Antibody Fv mutants against a Xylophilus ampelinus copper chaperone

Target, the copper chaperone from Xylophilus ampelinus (possibly a single domain of it): MSARAARAGGPVSPFFREVSMRQKFEVSGMSCAHCSQAVQDAVQAIDPQAQVTVDLPTGQVDVLSEHPRESLRLAIENAGYRAA

Starting Fv, numbered sequentially along each chain: VH: EVQLQESGPSLVKPSQTLSLTCSVTGDSIDADALSWIRKFPGNKLEYMGYIFRDGDTVYHPSLKSRISITRDTSKNQHYLQLSSVTTEDTATYYCANGGFEYWGEGTLVTVSA VL: DIVLTQSPATLSVTPGDSVSLSCRASQSVLINLHWYQQKSHESPRLLIKYASTRMSGIPSRFSGSGSGTDFTLSINSVETEDFGMYFCQQVDPPSMTFGGGTKLEIK

Predicted structure:
Amino acid sequence: MSARAARAGGPVSPFFREVSMRQKFEVSGMSCAHCSQAVQDAVQAIDPQAQVTVDLPTGQVDVLSEHPRESLRLAIENAGYRAA
Amino acid sequence: EVQLQESGPSLVKPSQTLSLTCSVTGDSIDADALSWIRKFPGNKLEYMGYIFRDGDTVYHPSLKSRISITRDTSKNQHYLQLSSVTTEDTATYYCANGGFEYWGEGTLVTVSA
Amino acid sequence: DIVLTQSPATLSVTPGDSVSLSCRASQSVLINLHWYQQKSHESPRLLIKYASTRMSGIPSRFSGSGSGTDFTLSINSVETEDFGMYFCQQVDPPSMTFGGGTKLEIK
């Protein structure tokens, strides 16, 4: 159906995109034991089903989510951590 | 749970520097990163700037030449300085955490000769 | 630089009515939009994060929807404590911006 995106019961976006599964961020400012949980909580406020892996020594954060990358990045920055 | 409270002078003269303190009580990790927001007469809200957990700051471009946001983590306090104020800076000033779940009560600052 | 336009500026209703408040962005903000309530002499209260995620403790009669440029806050069966100002906010630093607000008042 050529108009599927306009008629689907809950399209993810106006684009016909493949689902983005893994998104990687370089996150700075994570210097404490609570930082991993704070980042996870921030992302899961957008997507409660997101899977978040935080590597504190490198600052790498991997997120499995269907949500737009920029929304996930802003969630991390609103928790107080620079994210790229 | 975090509580935020703004304090500082309620009256500032034009050309002076407005200096405010946001005091944090409760779990300080939720307020290591903090925003300042102001509400003008007429219910217009303006975001002023943000300090990240590492101390980096981002300021609204219209204020960048006049604003400074700093903090003292040993006192659980954040500070706003806004230089060269005019009567157009009269507003209620708020601090809020990075996720905007917690806001201070606000403090009205009047800029008047 | 993103302008948020809220409409209507004032909405006069009777308790029990259901209402929708509009926020339109001058360019896409994806889902990066929050909704606040502010009553007289109070600080803003975060109702909805990221277009549609209701904050803990916010009654289920509040809901948010939309993405991109068009966003709606809906209140099913307005209660007397709901009267006050409502603001939308786009949340991309450094240029986070607020809408001009909608006043919800008793008819």

All structures and binding effects described here were computed, and none was measured.

Mutant 1. VL leucine 30 was changed to methionine. In the starting design, which served as the first incumbent, this CDR-L1 leucine lay against Glu70 in a target helix. Predicted affinity was essentially unchanged, and the mutation was not kept. Met30 preserved the contact and also reached target Pro68 in the adjoining loop, so the extra reach of a flexible, nonpolar side chain apparently added little.

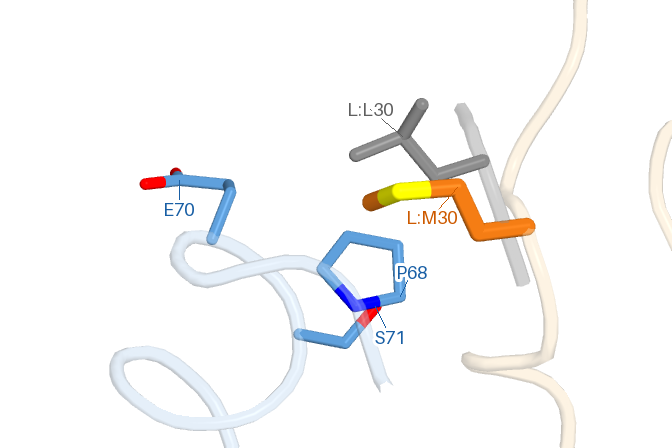
VL leucine 30 to methionine near target Pro68, Glu70 and Ser71, with the old side chain in gray, the new one in orange and target residues in blue. Each close-up shows one of several predicted models, with close polar atoms joined by dashes; the text follows the consensus of the predictions, so the two can differ.

Mutant 2. VH arginine 53 to glutamate was combined with VL aspartate 92 to phenylalanine. Arg53, in CDR-H2, had hydrogen-bonded to the backbone of target Ala79 and Gly80 and to Tyr81, while resting on the latter two. Asp92, in CDR-L3, had formed a salt bridge with target Arg73 and touched Leu74, although it sat near the like charge of Glu70. The pair ranked far lower than the incumbent and was discarded. Neither new residue could be placed reliably. Glutamate cannot donate side-chain hydrogen bonds as arginine does, and phenylalanine cannot form a salt bridge, so either mutation or both may have been responsible.

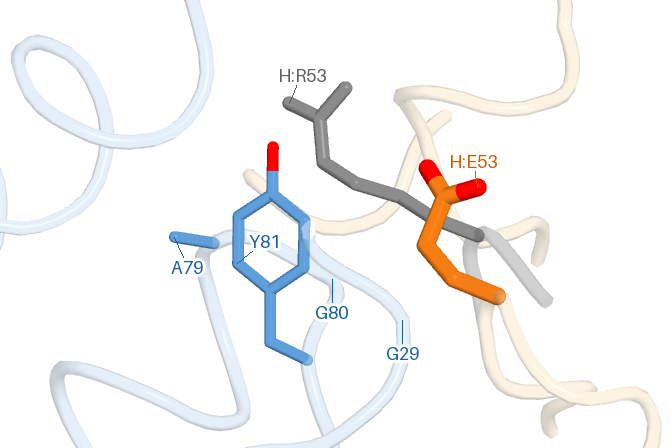
VH arginine 53 to glutamate, shown with target Gly29, Ala79, Gly80 and Tyr81.

Mutant 3. VH isoleucine 29 became valine, and VL asparagine 32 became aspartate. Ile29, in CDR-H1, had leaned on target His34, while Asn32, in CDR-L1, had hydrogen-bonded to target Ser71 and touched Leu74. The modelled interaction was about as strong as before, and the incumbent stayed. Val29 still met His34, Asp32 retained the bond and packed against Ser71 and Leu74, and VL Pro93 gained contact with Leu74. These similarly shaped replacements probably did much the same work as the originals.

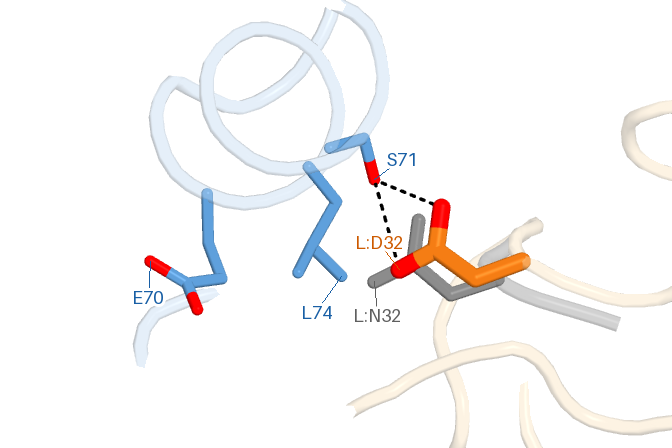
VL asparagine 32 to aspartate beside target Glu70, Ser71 and Leu74.

Mutant 4. VH aspartate 54, a CDR-H2 residue that only grazed target Ser28, Gly29 and Arg82, was mutated to glutamate. Predicted affinity rose, and this mutant became the incumbent. Glu54 hydrogen-bonded to Ser28 and lay against Arg82. Since the charge was the same, the likely benefit was that the additional methylene brought the side chain into firm contact with these target loops.

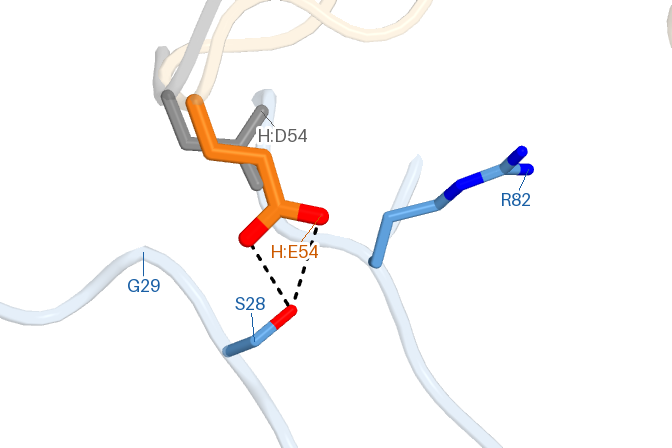
VH aspartate 54 to glutamate with target Ser28, Gly29 and Arg82.

Mutant 5. VH glutamate 54 was returned to aspartate, together with VL leucine 30 to glycine. In the incumbent, Glu54 engaged target Ser28 and Arg82, and Leu30 rested on target Pro68. This was a poorer predicted binder, so neither mutation was carried forward. Asp54 made only glancing contacts, Gly30 had no persistent partner, and VH Arg53 lost its bond to the backbone of target Ala79. The reversion alone could explain the decline, leaving the cost of removing the leucine uncertain.

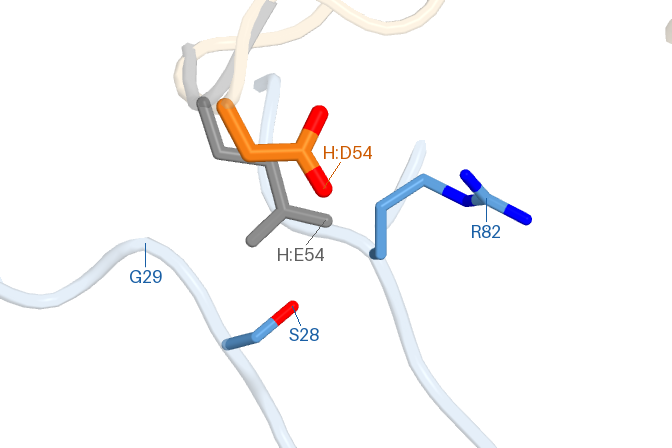
VH glutamate 54 to aspartate, drawn against target Ser28, Gly29 and Arg82.

Mutant 6. VH glutamate 54 to aspartate was next paired with VH glycine 99 to asparagine. Glu54 had bonded to target Ser28 and touched Arg82, and Gly99, in CDR-H3, had shared a backbone-to-backbone hydrogen bond with target Asn78. The modelled interaction weakened, and the incumbent was retained. Asp54 again only skimmed the target, while Asn99 kept the backbone bond without adding contacts. VL Thr53 also lost a bond to the backbone of target Ala45. Shortening VH residue 54 was a plausible cause, although the asparagine was not tested separately.

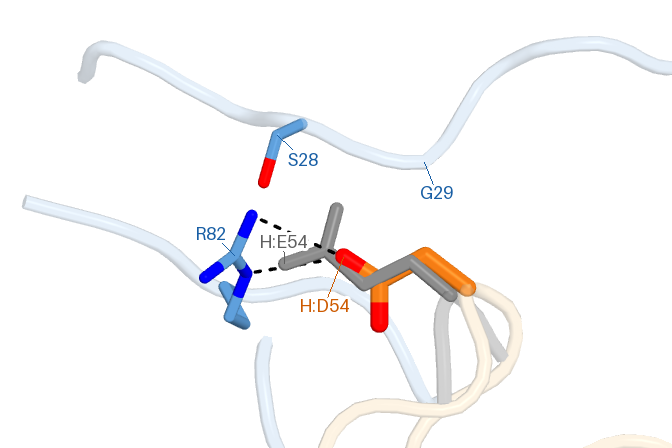
VH glutamate 54 to aspartate in the vicinity of target Ser28, Gly29 and Arg82.

Mutant 7. VH glutamate 54, with its bond to target Ser28 and its contact with Arg82, was changed to threonine. The mutant ranked about level with the incumbent, which kept its place. Thr54 packed against Ser28 without the hydrogen bond or the Arg82 contact. This suggested that neither negative charge nor length was essential here, and that a compact, branched residue could serve by fitting closely against Ser28.

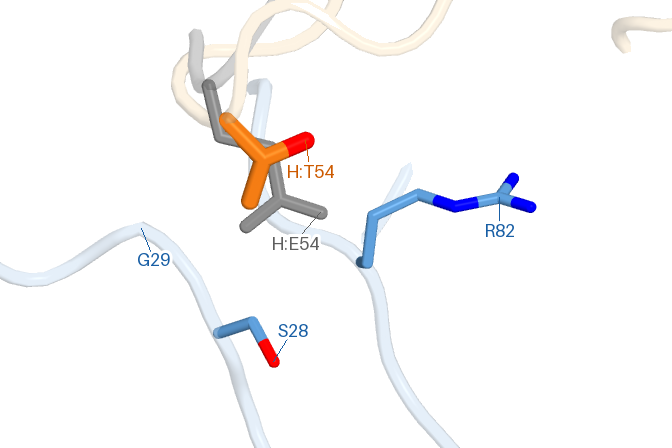
VH glutamate 54 to threonine alongside target Ser28, Gly29 and Arg82.

Mutant 8. VH alanine 33, which sat in CDR-H1 against target Gly80, was mutated to arginine. Predicted affinity fell sharply, and the alanine was kept. The model gave no dependable placement for Arg33. A methyl group touching a glycine implies a close approach to the target backbone, and there was probably no room for a long, charged side chain.

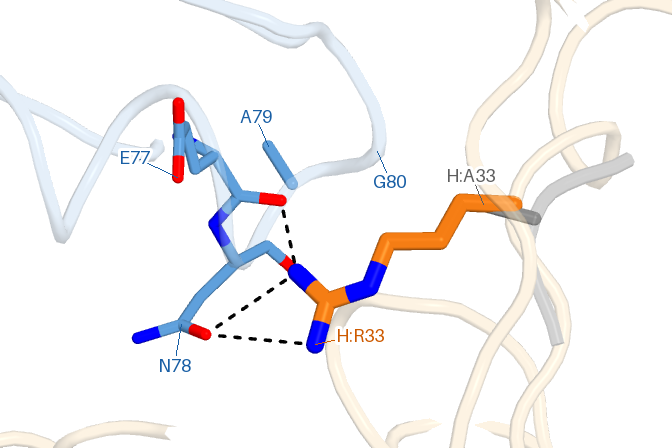
VH alanine 33 to arginine with the target segment Glu77, Asn78, Ala79 and Gly80.

Mutant 9. VH tyrosine 50 was changed to aspartate. This CDR-H2 tyrosine had hydrogen-bonded to the backbone of target Glu77, Asn78 and Gly80, where a helix ends. The result was a poorer predicted binder and was set aside. The position of Asp50 was uncertain. Backbone carbonyls exposed at the end of a helix suit a donor such as the tyrosine hydroxyl, whereas a short carboxylate would presumably neither reach nor complement them.

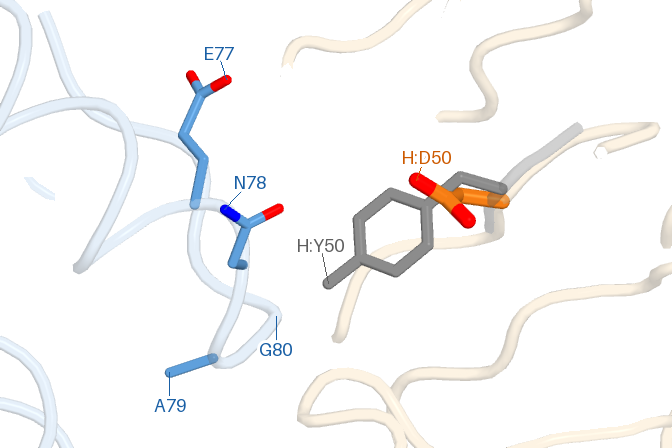
VH tyrosine 50 to aspartate, shown with target Glu77, Asn78, Ala79 and Gly80.

Mutant 10. VH glutamate 54 was mutated to histidine, again at the site contacting target Ser28 and Arg82. The mutant ranked lower, and glutamate remained. His54 could not be positioned with confidence, so contacts offered no explanation. Because neutral threonine had been tolerated, an awkward fit of the rigid ring seemed more likely than the loss of charge.

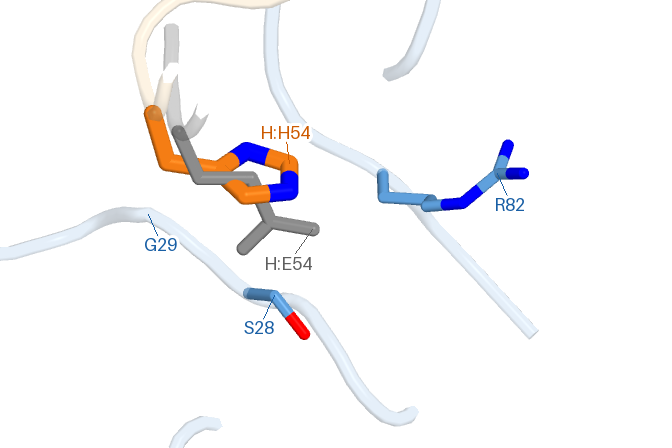
VH glutamate 54 to histidine near target Ser28, Gly29 and Arg82.

Mutant 11. VH glycine 99, whose contact was the backbone bond to target Asn78, became histidine. Predicted affinity held roughly steady, and the mutation was not adopted. His99 kept that bond and added packing on target Ala79, while VL Thr53 lost its bond to the backbone of target Ala45. The site appeared to have room for a sizeable side chain, though the ring brought no net benefit.

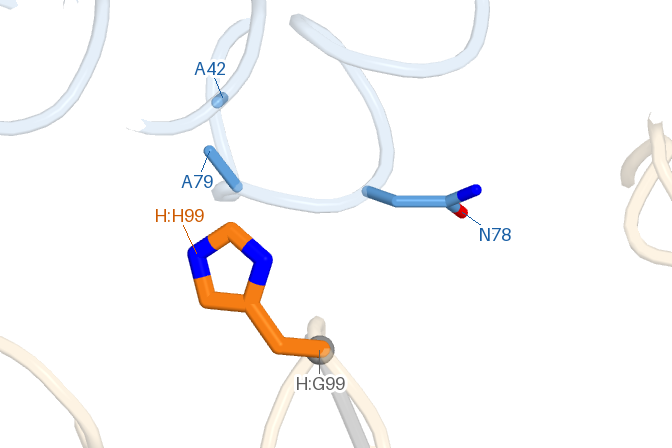
VH glycine 99 to histidine with target Ala42, Asn78 and Ala79.

Mutant 12. VL asparagine 32, which lay against target Leu74 in the incumbent, was changed to alanine. The modelled interaction became neither clearly stronger nor weaker, so the incumbent stood. Ala32 scarcely reached Leu74. Elsewhere, the backbone of VL Val91 gained a hydrogen bond to target Asn78, while VL Tyr50 lost its own bond to that residue. The asparagine seemed to contribute little that a small rearrangement could not replace.

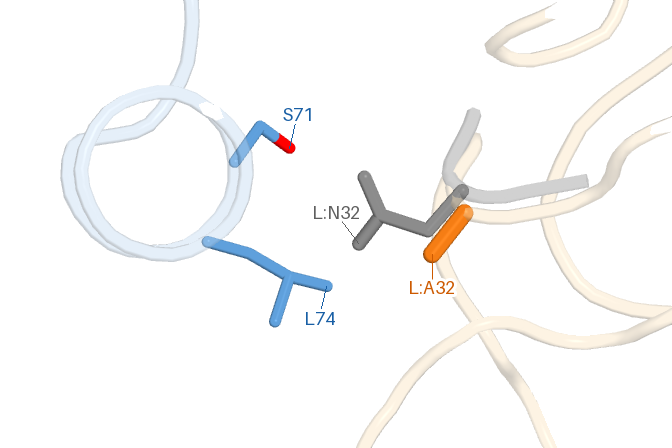
VL asparagine 32 to alanine beside target Ser71 and Leu74.

Mutant 13. VH glycine 99, still bonded through its backbone to target Asn78, was mutated to methionine. The modelled interaction grew stronger, and this mutant took over as the incumbent, carrying Glu54 with it. Met99 preserved the bond and packed on both Asn78 and Ala79. The gain came although VL Tyr50 lost its contacts with target Ala75 and Asn78, and VL Thr53 its bond to target Ala45. A flexible, nonpolar chain probably fitted the helix surface more closely than the polar asparagine or histidine had.

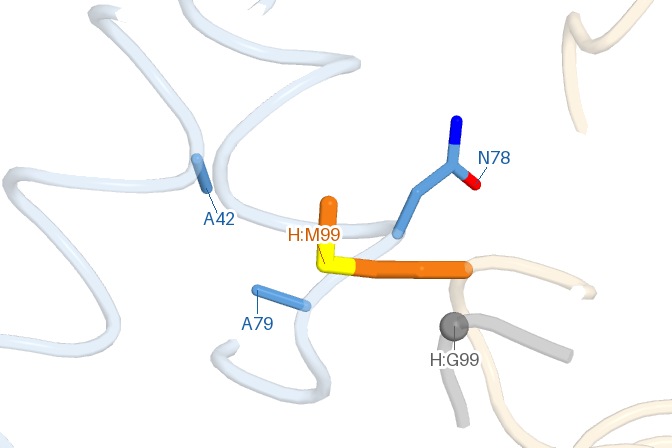
VH glycine 99 to methionine, drawn with target Ala42, Asn78 and Ala79.

Mutant 14. VH isoleucine 29, the residue resting on target His34, was changed to glycine. Predicted affinity fell, and the isoleucine was retained. Gly29 made no lasting contact with the target. As valine had been tolerated in mutant 3, the position seemed to need some nonpolar bulk, whether to cover His34 or to hold CDR-H1 in shape.

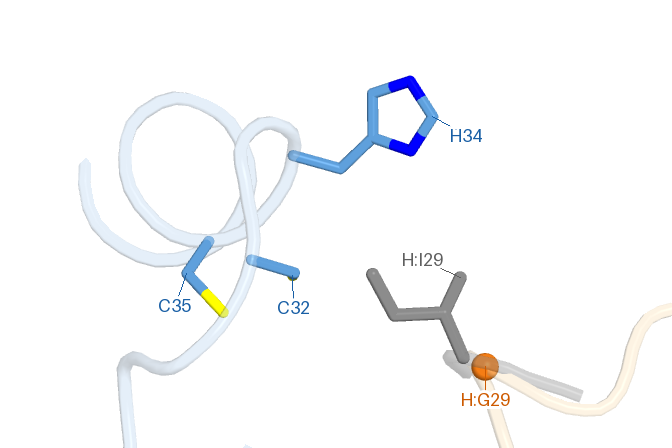
VH isoleucine 29 to glycine near target Cys32, His34 and Cys35.

Mutant 15. VL leucine 30 to glutamine was combined with VL tyrosine 50 to aspartate. Leu30 had touched target Pro68, and Tyr50, in CDR-L2, had covered target Ala45 and Ile46. This mutant ranked below the incumbent and was dropped. Gln30 kept the Pro68 contact and added a hydrogen bond to target Ser71, whereas Asp50 touched only Ile46. Exchanging an aromatic ring for a charge on a nonpolar patch was the more likely liability, but the two mutations were not separated.

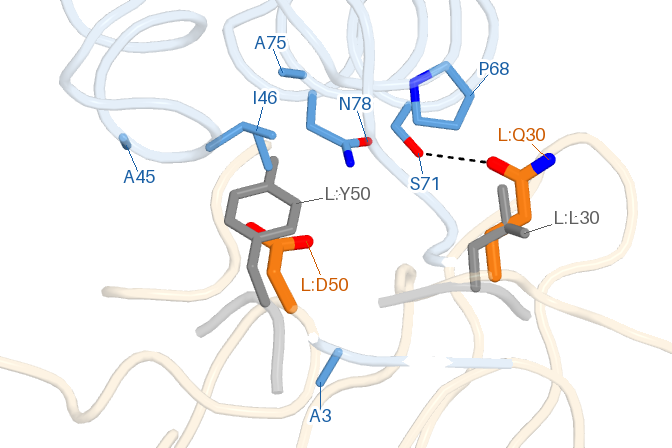
VL leucine 30 to glutamine and VL tyrosine 50 to aspartate, with target residues including Ala45, Ile46, Pro68 and Ser71.

Mutant 16. VL asparagine 32 to leucine was paired with VL proline 94 to serine. In the incumbent, Asn32 hydrogen-bonded to target Ser71, while Pro94, in CDR-L3, had no regular contact with the target. Predicted affinity rose substantially, and the mutant became the incumbent. Leu32 packed against Ser71 and Leu74, VL Leu30 settled onto target Glu70 and Ser71, and the backbone of VL Val91 gained a bond to target Asn78. Leucine may have covered Leu74 better than a polar residue or the small alanine could. Ser94 remained without a steady partner but might have altered the conformation of CDR-L3, so neither mutation could be given sole credit.

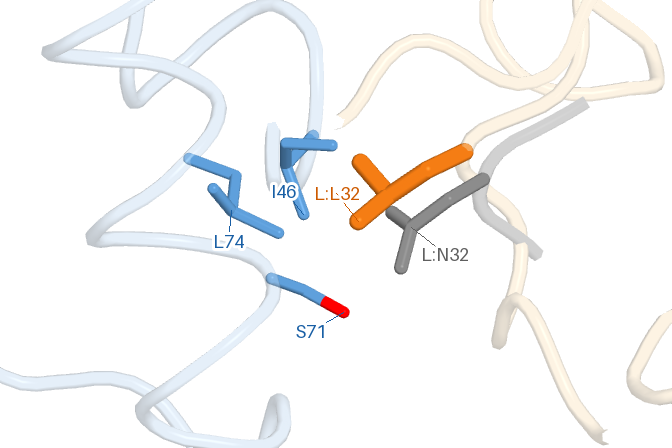
VL asparagine 32 to leucine with target Ile46, Ser71 and Leu74.

Mutant 16 was the best design overall, with a confidently modelled interface and a far higher predicted affinity than the starting Fv. It carried VH Glu54, VH Met99, VL Leu32 and VL Ser94.

Its sequence was: VH: EVQLQESGPSLVKPSQTLSLTCSVTGDSIDADALSWIRKFPGNKLEYMGYIFREGDTVYHPSLKSRISITRDTSKNQHYLQLSSVTTEDTATYYCANGMFEYWGEGTLVTVSA VL: DIVLTQSPATLSVTPGDSVSLSCRASQSVLILLHWYQQKSHESPRLLIKYASTRMSGIPSRFSGSGSGTDFTLSINSVETEDFGMYFCQQVDPSSMTFGGGTKLEIK

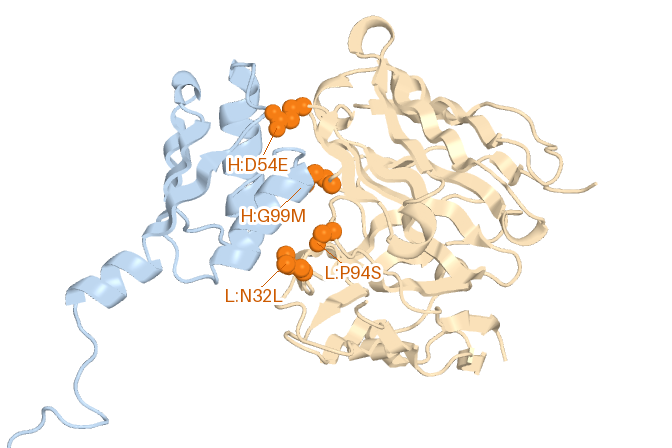
The whole final complex, with the target in pale blue, the Fv in pale orange and the side chains that differ from the start as orange spheres.

Taken together, the predictions favored a binder that met the target helix from Glu70 to Ala79 with nonpolar side chains and the following loop with hydrogen bonds and close packing. At the end of the helix, the favored residues were a tyrosine donor at VH 50 for the target backbone, a small alanine at VH 33 against target Gly80, and methionine at VH 99 over target Asn78 and Ala79. VH Phe52 and Arg53 covered target Gly80 and Tyr81, and VH Asp56 formed a salt bridge with target Arg82, although none of these was varied alone. Beside target Ser28, glutamate or threonine at VH 54 was preferred to aspartate or histidine. In the best design, VL Leu30 and Leu32 covered target Glu70, Ser71 and Leu74, accompanied by VL Ser94, while VL Ile31 and Tyr50 covered the patch around target Ile46.

The predictions argued against arginine at VH 33, aspartate at VH 50 and glycine at VH 29, even though VH Ile29 was not among the final contacts. Less certainly, because the evidence came from double mutants, they disfavored acidic residues at VH 53 and VL 50 and phenylalanine at VL 92.